Nanobody variants against the UPF0225 protein CTY14_00040

A tryptophan on a β-strand, with tyrosines and a phenylalanine nearby, marks this site on the UPF0225 protein CTY14_00040 from Nitrosomonadales. All structures and binding outcomes here are computed predictions, not measurements.

Target sequence: MSECPCGSGNAYQACCEQYHLGIAAPNAEALMRSRYSAYVLKLEAYLLTTWHPDTRPADLNLNQDPIKWLGLQVKKYKKIDENHAVVEFVARYKHADNLSGRAERLHETSQFERIHANWYYLNGDHQ

Starting nanobody: QVQLQESGGGLVQAGGSLRLSCAASAAISRFYRMGWYRQAPGKERAAAAAATRGGYITAADSVKGRFTISRDNAKNTVYLQMNSLKPEDTAVYYCAARRGPINHETYWGQGTQVTVSS

Computed backbone of the complex, before any changes:
């Protein structure tokens, strides 16, 4: 109930909520976890504002594509340099109107860039 | 470098039917969502119908009950069956494929004209 959707084991209020309320994530892993939680909670503004300007979509319409997220496992975090990092993760999901179906697996390595002390999601490679 | 090739457009009288095809150069099971968008003259491009690889289907209210989307993974093809066509369905129809549920990289076809005469 109060547990953070990102799977850290901490309460939401002590984990991703601070970032959703405006505190900058301190690194790419924290940003990636907070963005996953934002997908679970349908926080579209947070997703768009933390999206790199060069790759940001015009809109997300998350309700048009109703996904039920089932969990996140961060596999690897690698800081490439002071302004670039990658996070490899696995997430599982189902579509809300097909909950009796098989869970789908998202395995992605997401790229992040820091601009003026803030981290942004750039893009990801599906594995 | 995925290529999407539409076919099946053309001129049809109101009340008629058309079937659009979109052949992909890569396995369509690798895309999270494939579907059809349309752009009528003077309008913005809008979603018409789409299907995810898990079988979730969406369609615009204006086409529900008349348009049916299907995926054939063996043929790497997505189809749009359009029945009971109306003049307001006149548009360029674009096939689109989105890579992932959070990776929004999208590939587009060239478009195929559908013209419905009264």
């Amino acid at each position: 109930m109060s547990e953070c959707p990102c799977g850290s084991g901490n309460a939401y209020q002590a984990c991703c909520e601070q970032y959703h309320l405006g505190i900058a994530a301190p690194n790419a892993e924290a940003l990636m976890r907070s963005r996953y939680s934002a997908y679970v909670l349908k926080l579209e503004a947070y997703l768009l504002t933390t999206w790199h300007p060069d790759t940001r979509p015009a809109d997300l319409n998350l309700n048009q594509d109703p996904i039920k997220w089932l969990g996140l496992q961060v596999k690897k975090y690698k800081k490439i340099d002071e302004n670039h990092a990658v996070v490899e993760f696995v997430a599982r999901y189902k579509h809300a109107d097909n909950l009796s179906g098989r869970a789908e697996r998202l395995h992605e390595t997401s790229q992040f860039e820091r601009i003026h002390a803030n981290w942004y999601y750039l893009n990801g490679d599906h594995q | 470098q995925v290529q999407l090739q539409e076919s099946g457009g053309g001129l049809v009288q109101a009340g008629g039917s058309l079937r659009l095809s979109c052949a992909a150069s890569a396995a369509i099971s690798r895309f999270y969502r494939m579907g059809w968008y349309r752009q009528a003259p003077g309008k913005e491009r809008a979603a018409a119908a789409a299907a995810t690889r898990g079988g979730y289907i969406t369609a615009a209210d204006s086409v529900k009950g008349r348009f049916t989307i299907s995926r054939d993974n063996a043929k790497n093809t997505v189809y749009l069956q359009m029945n009971s066509l109306k003049p307001e369905d006149t548009a360029v129809y674009y096939c689109a494929a989105r890579r992932g549920p959070i990776n929004h990289e999208t590939y587009w076809g060239q478009g195929t004209q559908v013209t419905v005469s009264s």

Residues are numbered sequentially along each chain, not by an antibody scheme. Initially, the nanobody's CDR3 meets that tryptophan, target Trp69, while CDR1 and CDR2 gather around target His95. Each variant carries replacements in the nanobody and is compared with the parent, the best design so far.

What is the predicted consequence of P101S+I102F for target engagement?

Result: Probably much weaker engagement. In the parent, CDR3 residues Pro101 and Ile102 both rest against target Trp69 and Leu106. The variant has no reliable placement, so a loosened loop or an oversized ring can only be suspected.

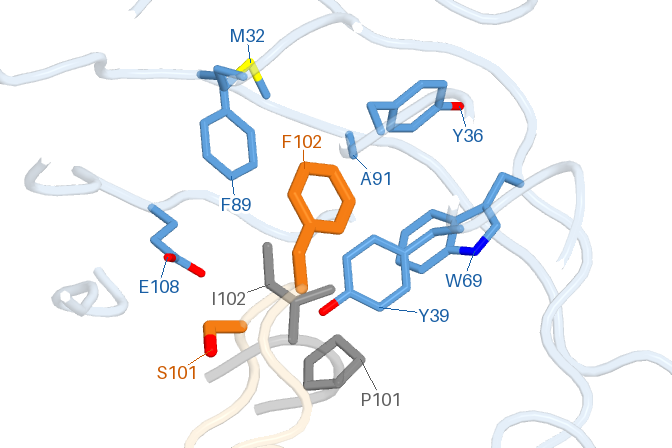
P101S+I102F near target Tyr39, Trp69 and Phe89, with old side chains gray, new ones orange and target residues blue. Throughout, dashed lines are the polar contacts of just the one model drawn; the description keeps to bonds found in a majority of the models.

Is predicted binding lower or higher after T52D+R99L+N103D?

Result: Far lower. The parent's CDR2 Thr52 touches target His95, while its CDR3 Arg99 pairs with target Asp125 and its Asn103 hydrogen-bonds to the target's Gly124 backbone. No dependable structure emerges to show which change matters.

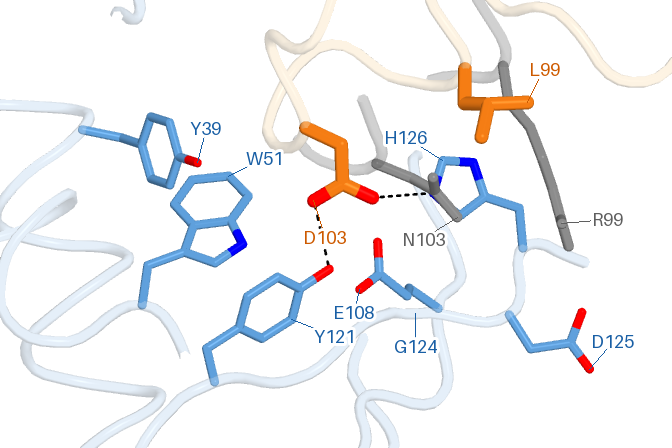
R99L+N103D near target Gly124 and Asp125.

What happens to modelled binding with Y56F+T58D?

Result: It weakens. In CDR2, Tyr56 lies against target Pro66, His95 and Asp97, and Thr58 grazes target Gln64. The variant removes a ring hydroxyl and adds an acid, but its uncertain placement leaves the cause open.

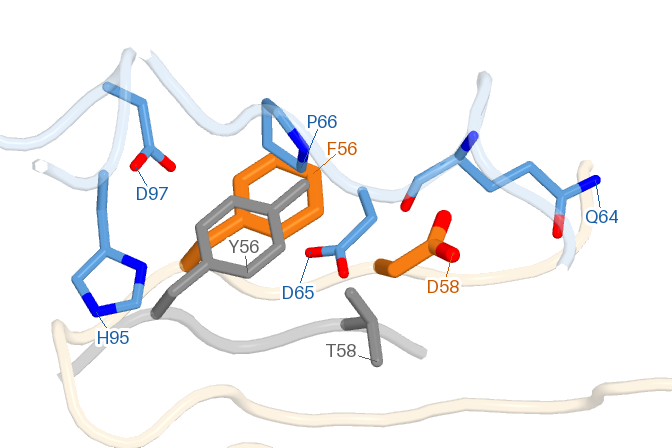
Y56F+T58D near target Gln64, Pro66, His95 and Asp97.

Is predicted binding lost with Y56H+R98I?

Result: No, it is roughly preserved, and the parent stays. Nanobody His56 keeps contact with target His95 and hydrogen-bonds to target Asp97. CDR3 loses Arg98's salt bridge to target Asp65, and CDR1 Tyr32 its hydrogen bond to target His95. Gains and losses may cancel.

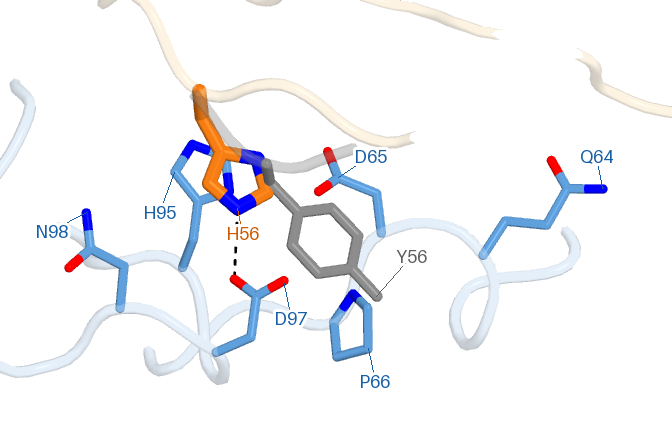
Y56H near target Pro66, His95 and Asp97.

In which direction, if any, does Y32F+I102V move computed binding?

Result: Downward. Phenylalanine lacks the hydroxyl that nanobody Tyr32 can offer target His95, and valine gives CDR3 less bulk to set against target Trp69 and Phe89. Either could matter, though the model cannot place this variant confidently.

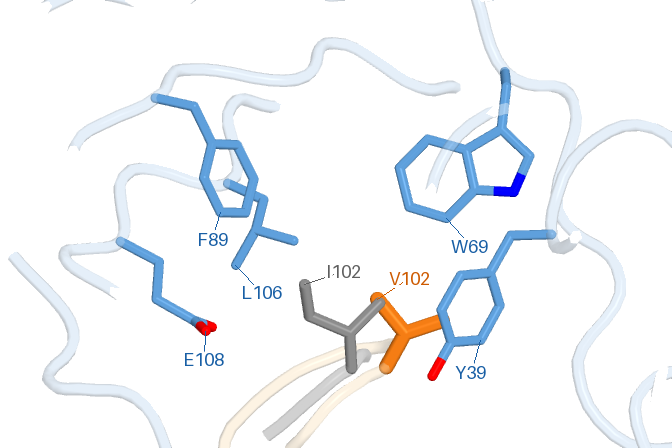
I102V near target Tyr39, Trp69 and Phe89.

Is I102M+N103G expected to keep, gain or lose binding?

Result: Likely to gain, and this variant becomes the parent. Nanobody Met102 reaches target Tyr36, and its backbone hydrogen-bonds to target Tyr39. Position 103 gives up its bond to target Gly124, while nanobody His104 gains hydrogen bonds to target Glu108 and His126. Flexible methionine and glycine may together let CDR3 settle into the aromatic pocket.

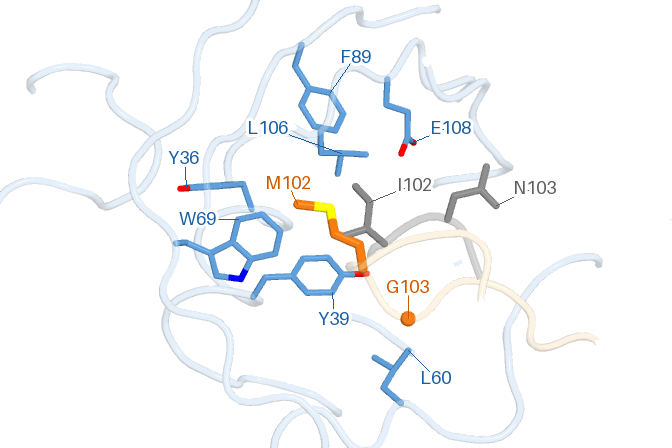
I102M+N103G near target Tyr36, Tyr39 and Trp69.

What does the model predict for engagement after Y56L+P101I?

Result: Probably much weaker engagement, with no trustworthy pose. Leucine cannot reproduce the hydrogen bond between the parent's Tyr56 and target Asp97. Isoleucine removes the CDR3 proline ring that sits against target Trp69 and Tyr93, perhaps altering the loop's shape.

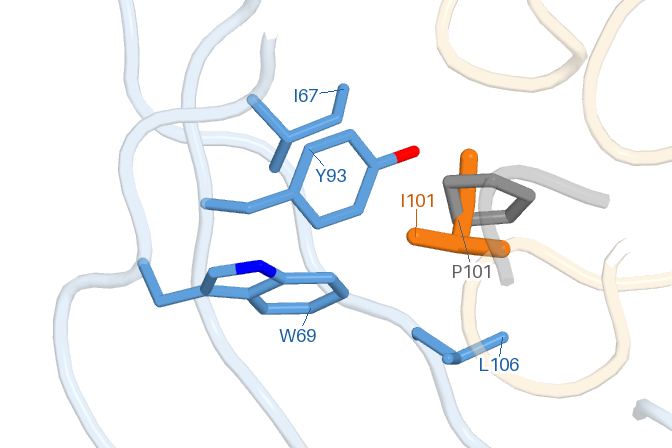
P101I near target Trp69, Tyr93 and Leu106.

Is computed binding lower or higher after Y32Q+Y56P?

Result: Much lower. The parent's two tyrosines, in CDR1 and CDR2, both lean on target His95 and hydrogen-bond to nearby aspartates. Removing both rings plausibly dismantles this patch, although the new contacts are unresolved.

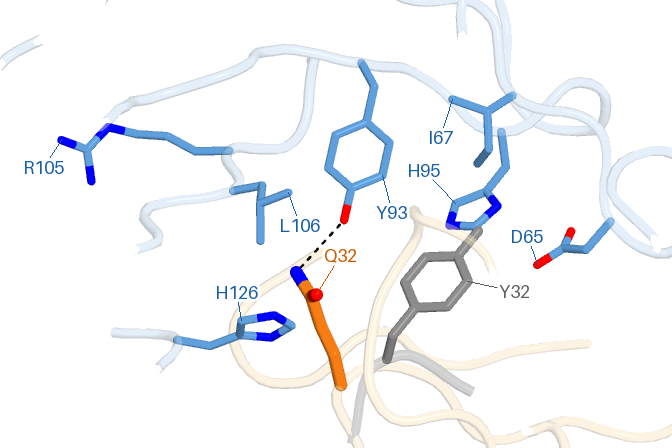
Y32Q near target Asp65, Tyr93 and His95.

What happens to predicted binding with R99E+G100S+H104F?

Result: It improves greatly, and all three CDR3 replacements pass into the new parent. Nanobody Phe104 trades histidine's hydrogen bonds for packing against target Trp51, Pro57 and Leu60, a greasy surface suited to a nonpolar ring. Position 99 switches its hydrogen bond from target Gly124 to target His126, which nanobody Ser100 now presses against. The credit cannot be divided among the three.

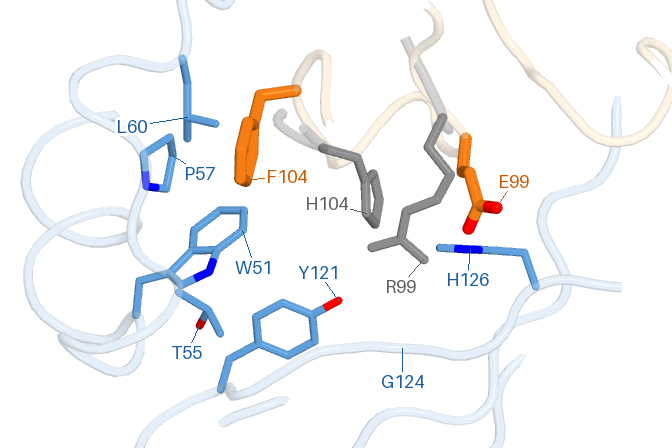
R99E+H104F near target Trp51, Pro57, Leu60 and His126.

Is modelled binding lost with E99K+M102A?

Result: Yes, it declines. Nanobody Ala102 keeps the backbone bond to target Tyr39 but falls short of target Tyr36, Phe89 and Leu106, probably underfilling the pocket. Nanobody Lys99 touches target His126 without glutamate's hydrogen bond.

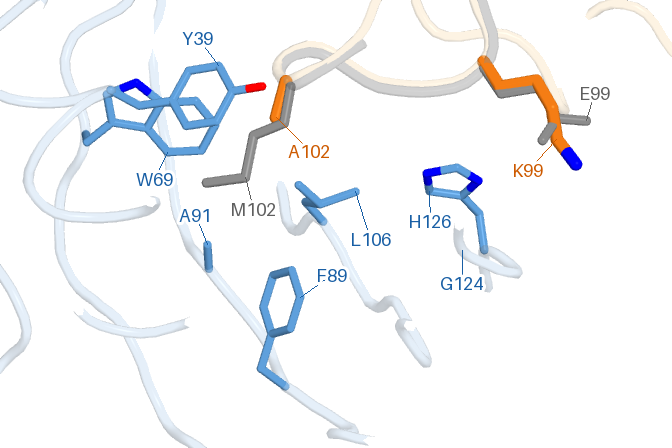
E99K+M102A near target Tyr39, Trp69 and His126.

Which way, if at all, does R53K+G54Y shift predicted binding?

Result: Sharply downward. Both CDR2 positions only brush the target in the parent. The new Lys53 makes no lasting contact, while the new Tyr54 meets target His95 and hydrogen-bonds to target Glu104. However, nanobody Tyr32 loses its packing on target Tyr93 and its bond to His95, suggesting that the added ring disturbs a better arrangement.

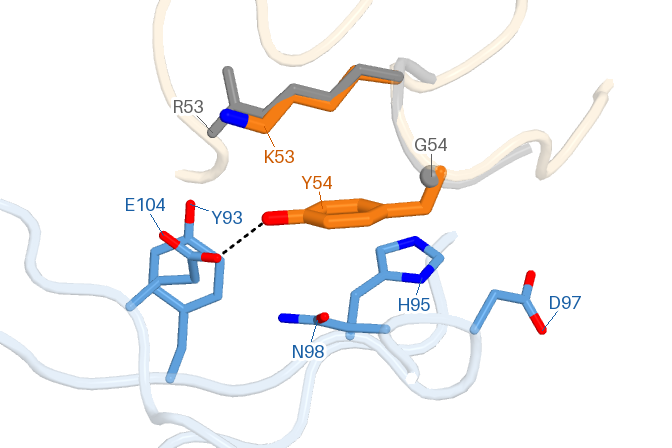
R53K+G54Y near target Tyr93, His95 and Glu104, with the parent overlaid on the new pose.

Should we expect R98D+M102F to keep, gain or lose binding?

Result: Likely to lose a great deal. Nanobody Asp98 drops arginine's hydrogen bond to target Gln64. Nanobody Phe102 occupies the pocket but lacks the contact with target Tyr36 and the backbone bond to target Tyr39, perhaps because a rigid ring adapts less readily than methionine.

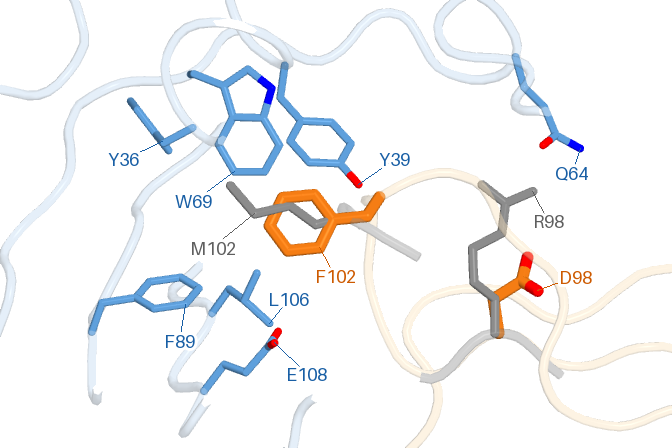
R98D+M102F near target Tyr36, Tyr39, Gln64 and Trp69.

What consequence for engagement is predicted with Y32G+E99L+F104I?

Result: Probably far weaker engagement. These replacements remove the CDR1 ring beside target His95, the CDR3 carboxylate bonded to target His126 and the CDR3 ring against target Trp51. Without a credible pose, the contacts cannot explain more.

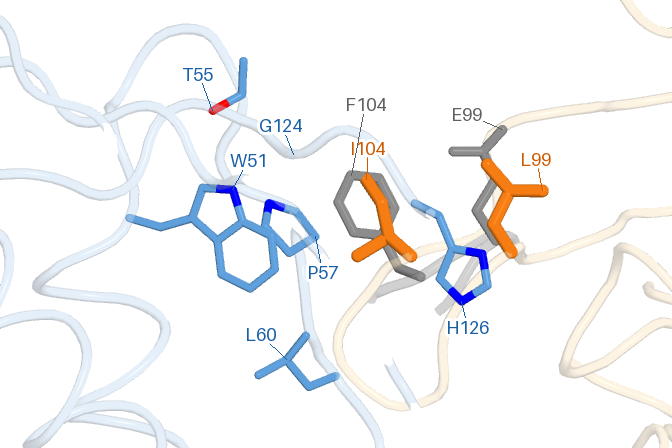
E99L+F104I near target Trp51, Leu60 and His126.

Is modelled binding lower or higher after Y32R+Y56R?

Result: Far lower. Nanobody Arg32 forms salt bridges with target Asp65 and Glu104, but nanobody Arg56 touches only target Asp97. The pose shifts, costing CDR3 its Ser100 contact with target His126 and its Met102 contact with target Tyr36. New charge pairs apparently cannot replace the fit of the tyrosines.

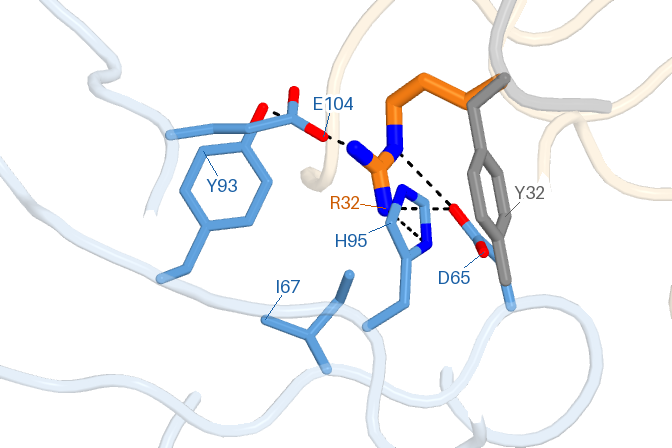
Y32R near target Asp65, His95 and Glu104, with the parent overlaid on the new pose.

What happens to computed binding if we choose R33L+E99L?

Result: It gets much weaker. CDR1 loses Arg33's salt bridge to target Asp65 and its packing on target Gln64, and nanobody Arg98 also lets go of that glutamine. Nanobody Leu99 touches target His126 without hydrogen bonding. These target residues seem to prefer polar partners.

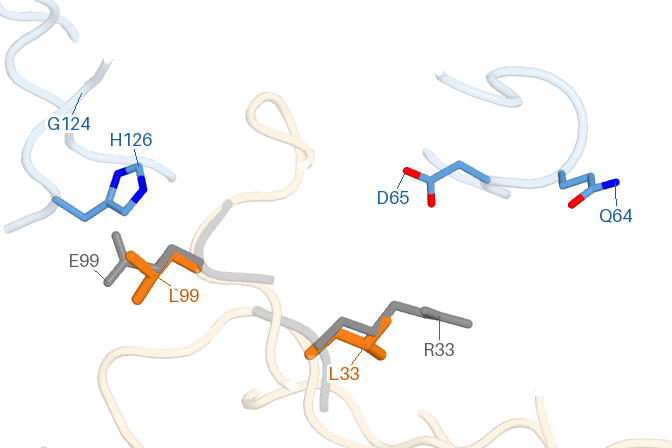
R33L+E99L near target Gln64, Asp65 and His126.

Is predicted binding lost with E99D+P101I+G103S?

Result: Yes, it declines steeply. CDR3 gets a shorter acid by target His126, loses the proline against target Trp69 and adds a side chain where glycine skims target Trp51 and Leu60. The loop may be distorted, but no convincing pose confirms this.

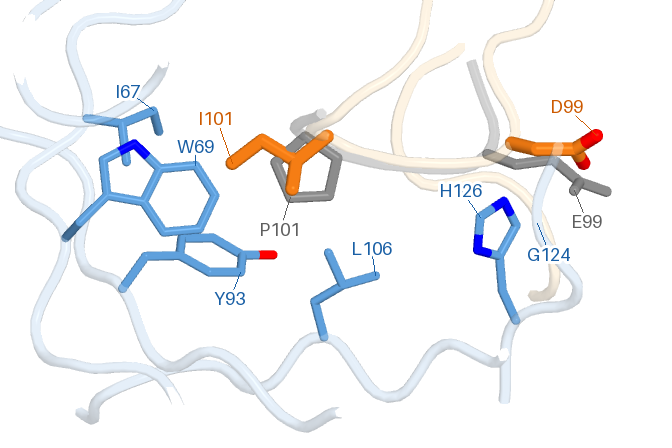
E99D+P101I near target Trp69, Tyr93 and His126.

For R98N+M102V, what is the direction of any change in computed binding?

Result: Strongly downward. Nanobody Asn98 loses the bond to target Gln64, and nanobody Val102 retains only target Tyr39 and Trp69. Its neighbor Pro101 also parts from target Trp69 and Leu106, so the shorter side chains may unseat the loop.

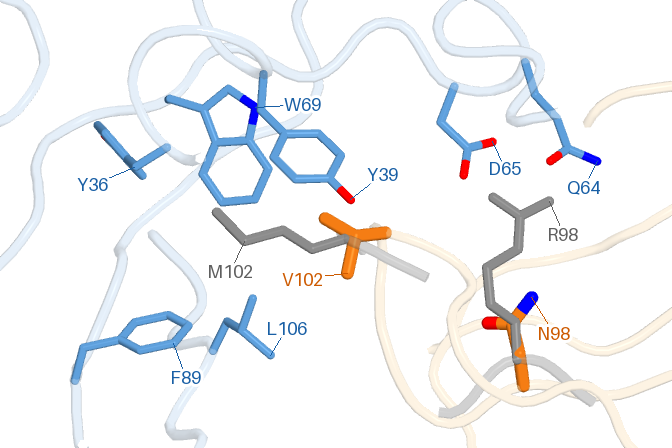
R98N+M102V near target Tyr39, Gln64, Trp69 and Leu106.

The best design overall carries R99E+G100S+I102M+N103G+H104F, all in CDR3. It is predicted to bind far better than the starting nanobody, with moderate confidence in the modelled interface.

Final sequence: QVQLQESGGGLVQAGGSLRLSCAASAAISRFYRMGWYRQAPGKERAAAAAATRGGYITAADSVKGRFTISRDNAKNTVYLQMNSLKPEDTAVYYCAARESPMGFETYWGQGTQVTVSS

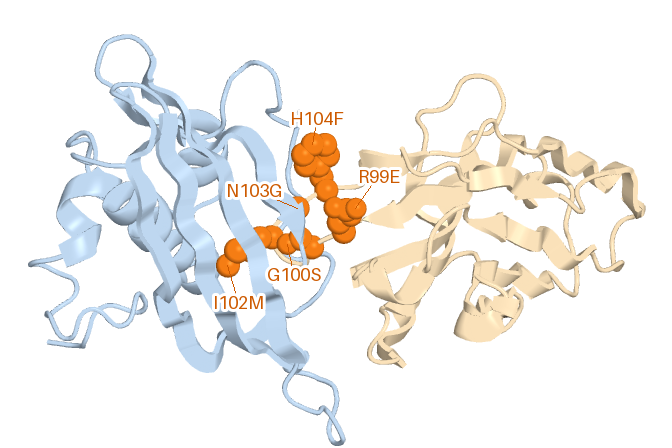
The final complex, with the target pale blue, the nanobody pale orange and side chains that differ from the start as orange spheres.

The predictions favor a CDR3 that covers two hydrophobic patches. Nanobody Pro101 lies against target Trp69, Tyr93 and Leu106, and a long, flexible Met102, followed by glycine, reaches target Tyr36, Tyr39 and Phe89. Nanobody Phe104 covers target Trp51, Pro57 and Leu60. Around these, the favored design sets Tyr32 and Tyr56 against target His95, Arg33 and Arg98 by target Asp65 and Gln64, and Glu99 and Ser100 by target His126. Histidine at 56 with isoleucine at 98 is tolerated in the starting nanobody.

The predictions disfavor variants that replace nanobody Pro101 or Tyr32, put a small residue or a rigid ring at 102, add bulk at 54, or use leucine at 33 or 99. Because every variant combines replacements, these preferences for individual positions remain inferences.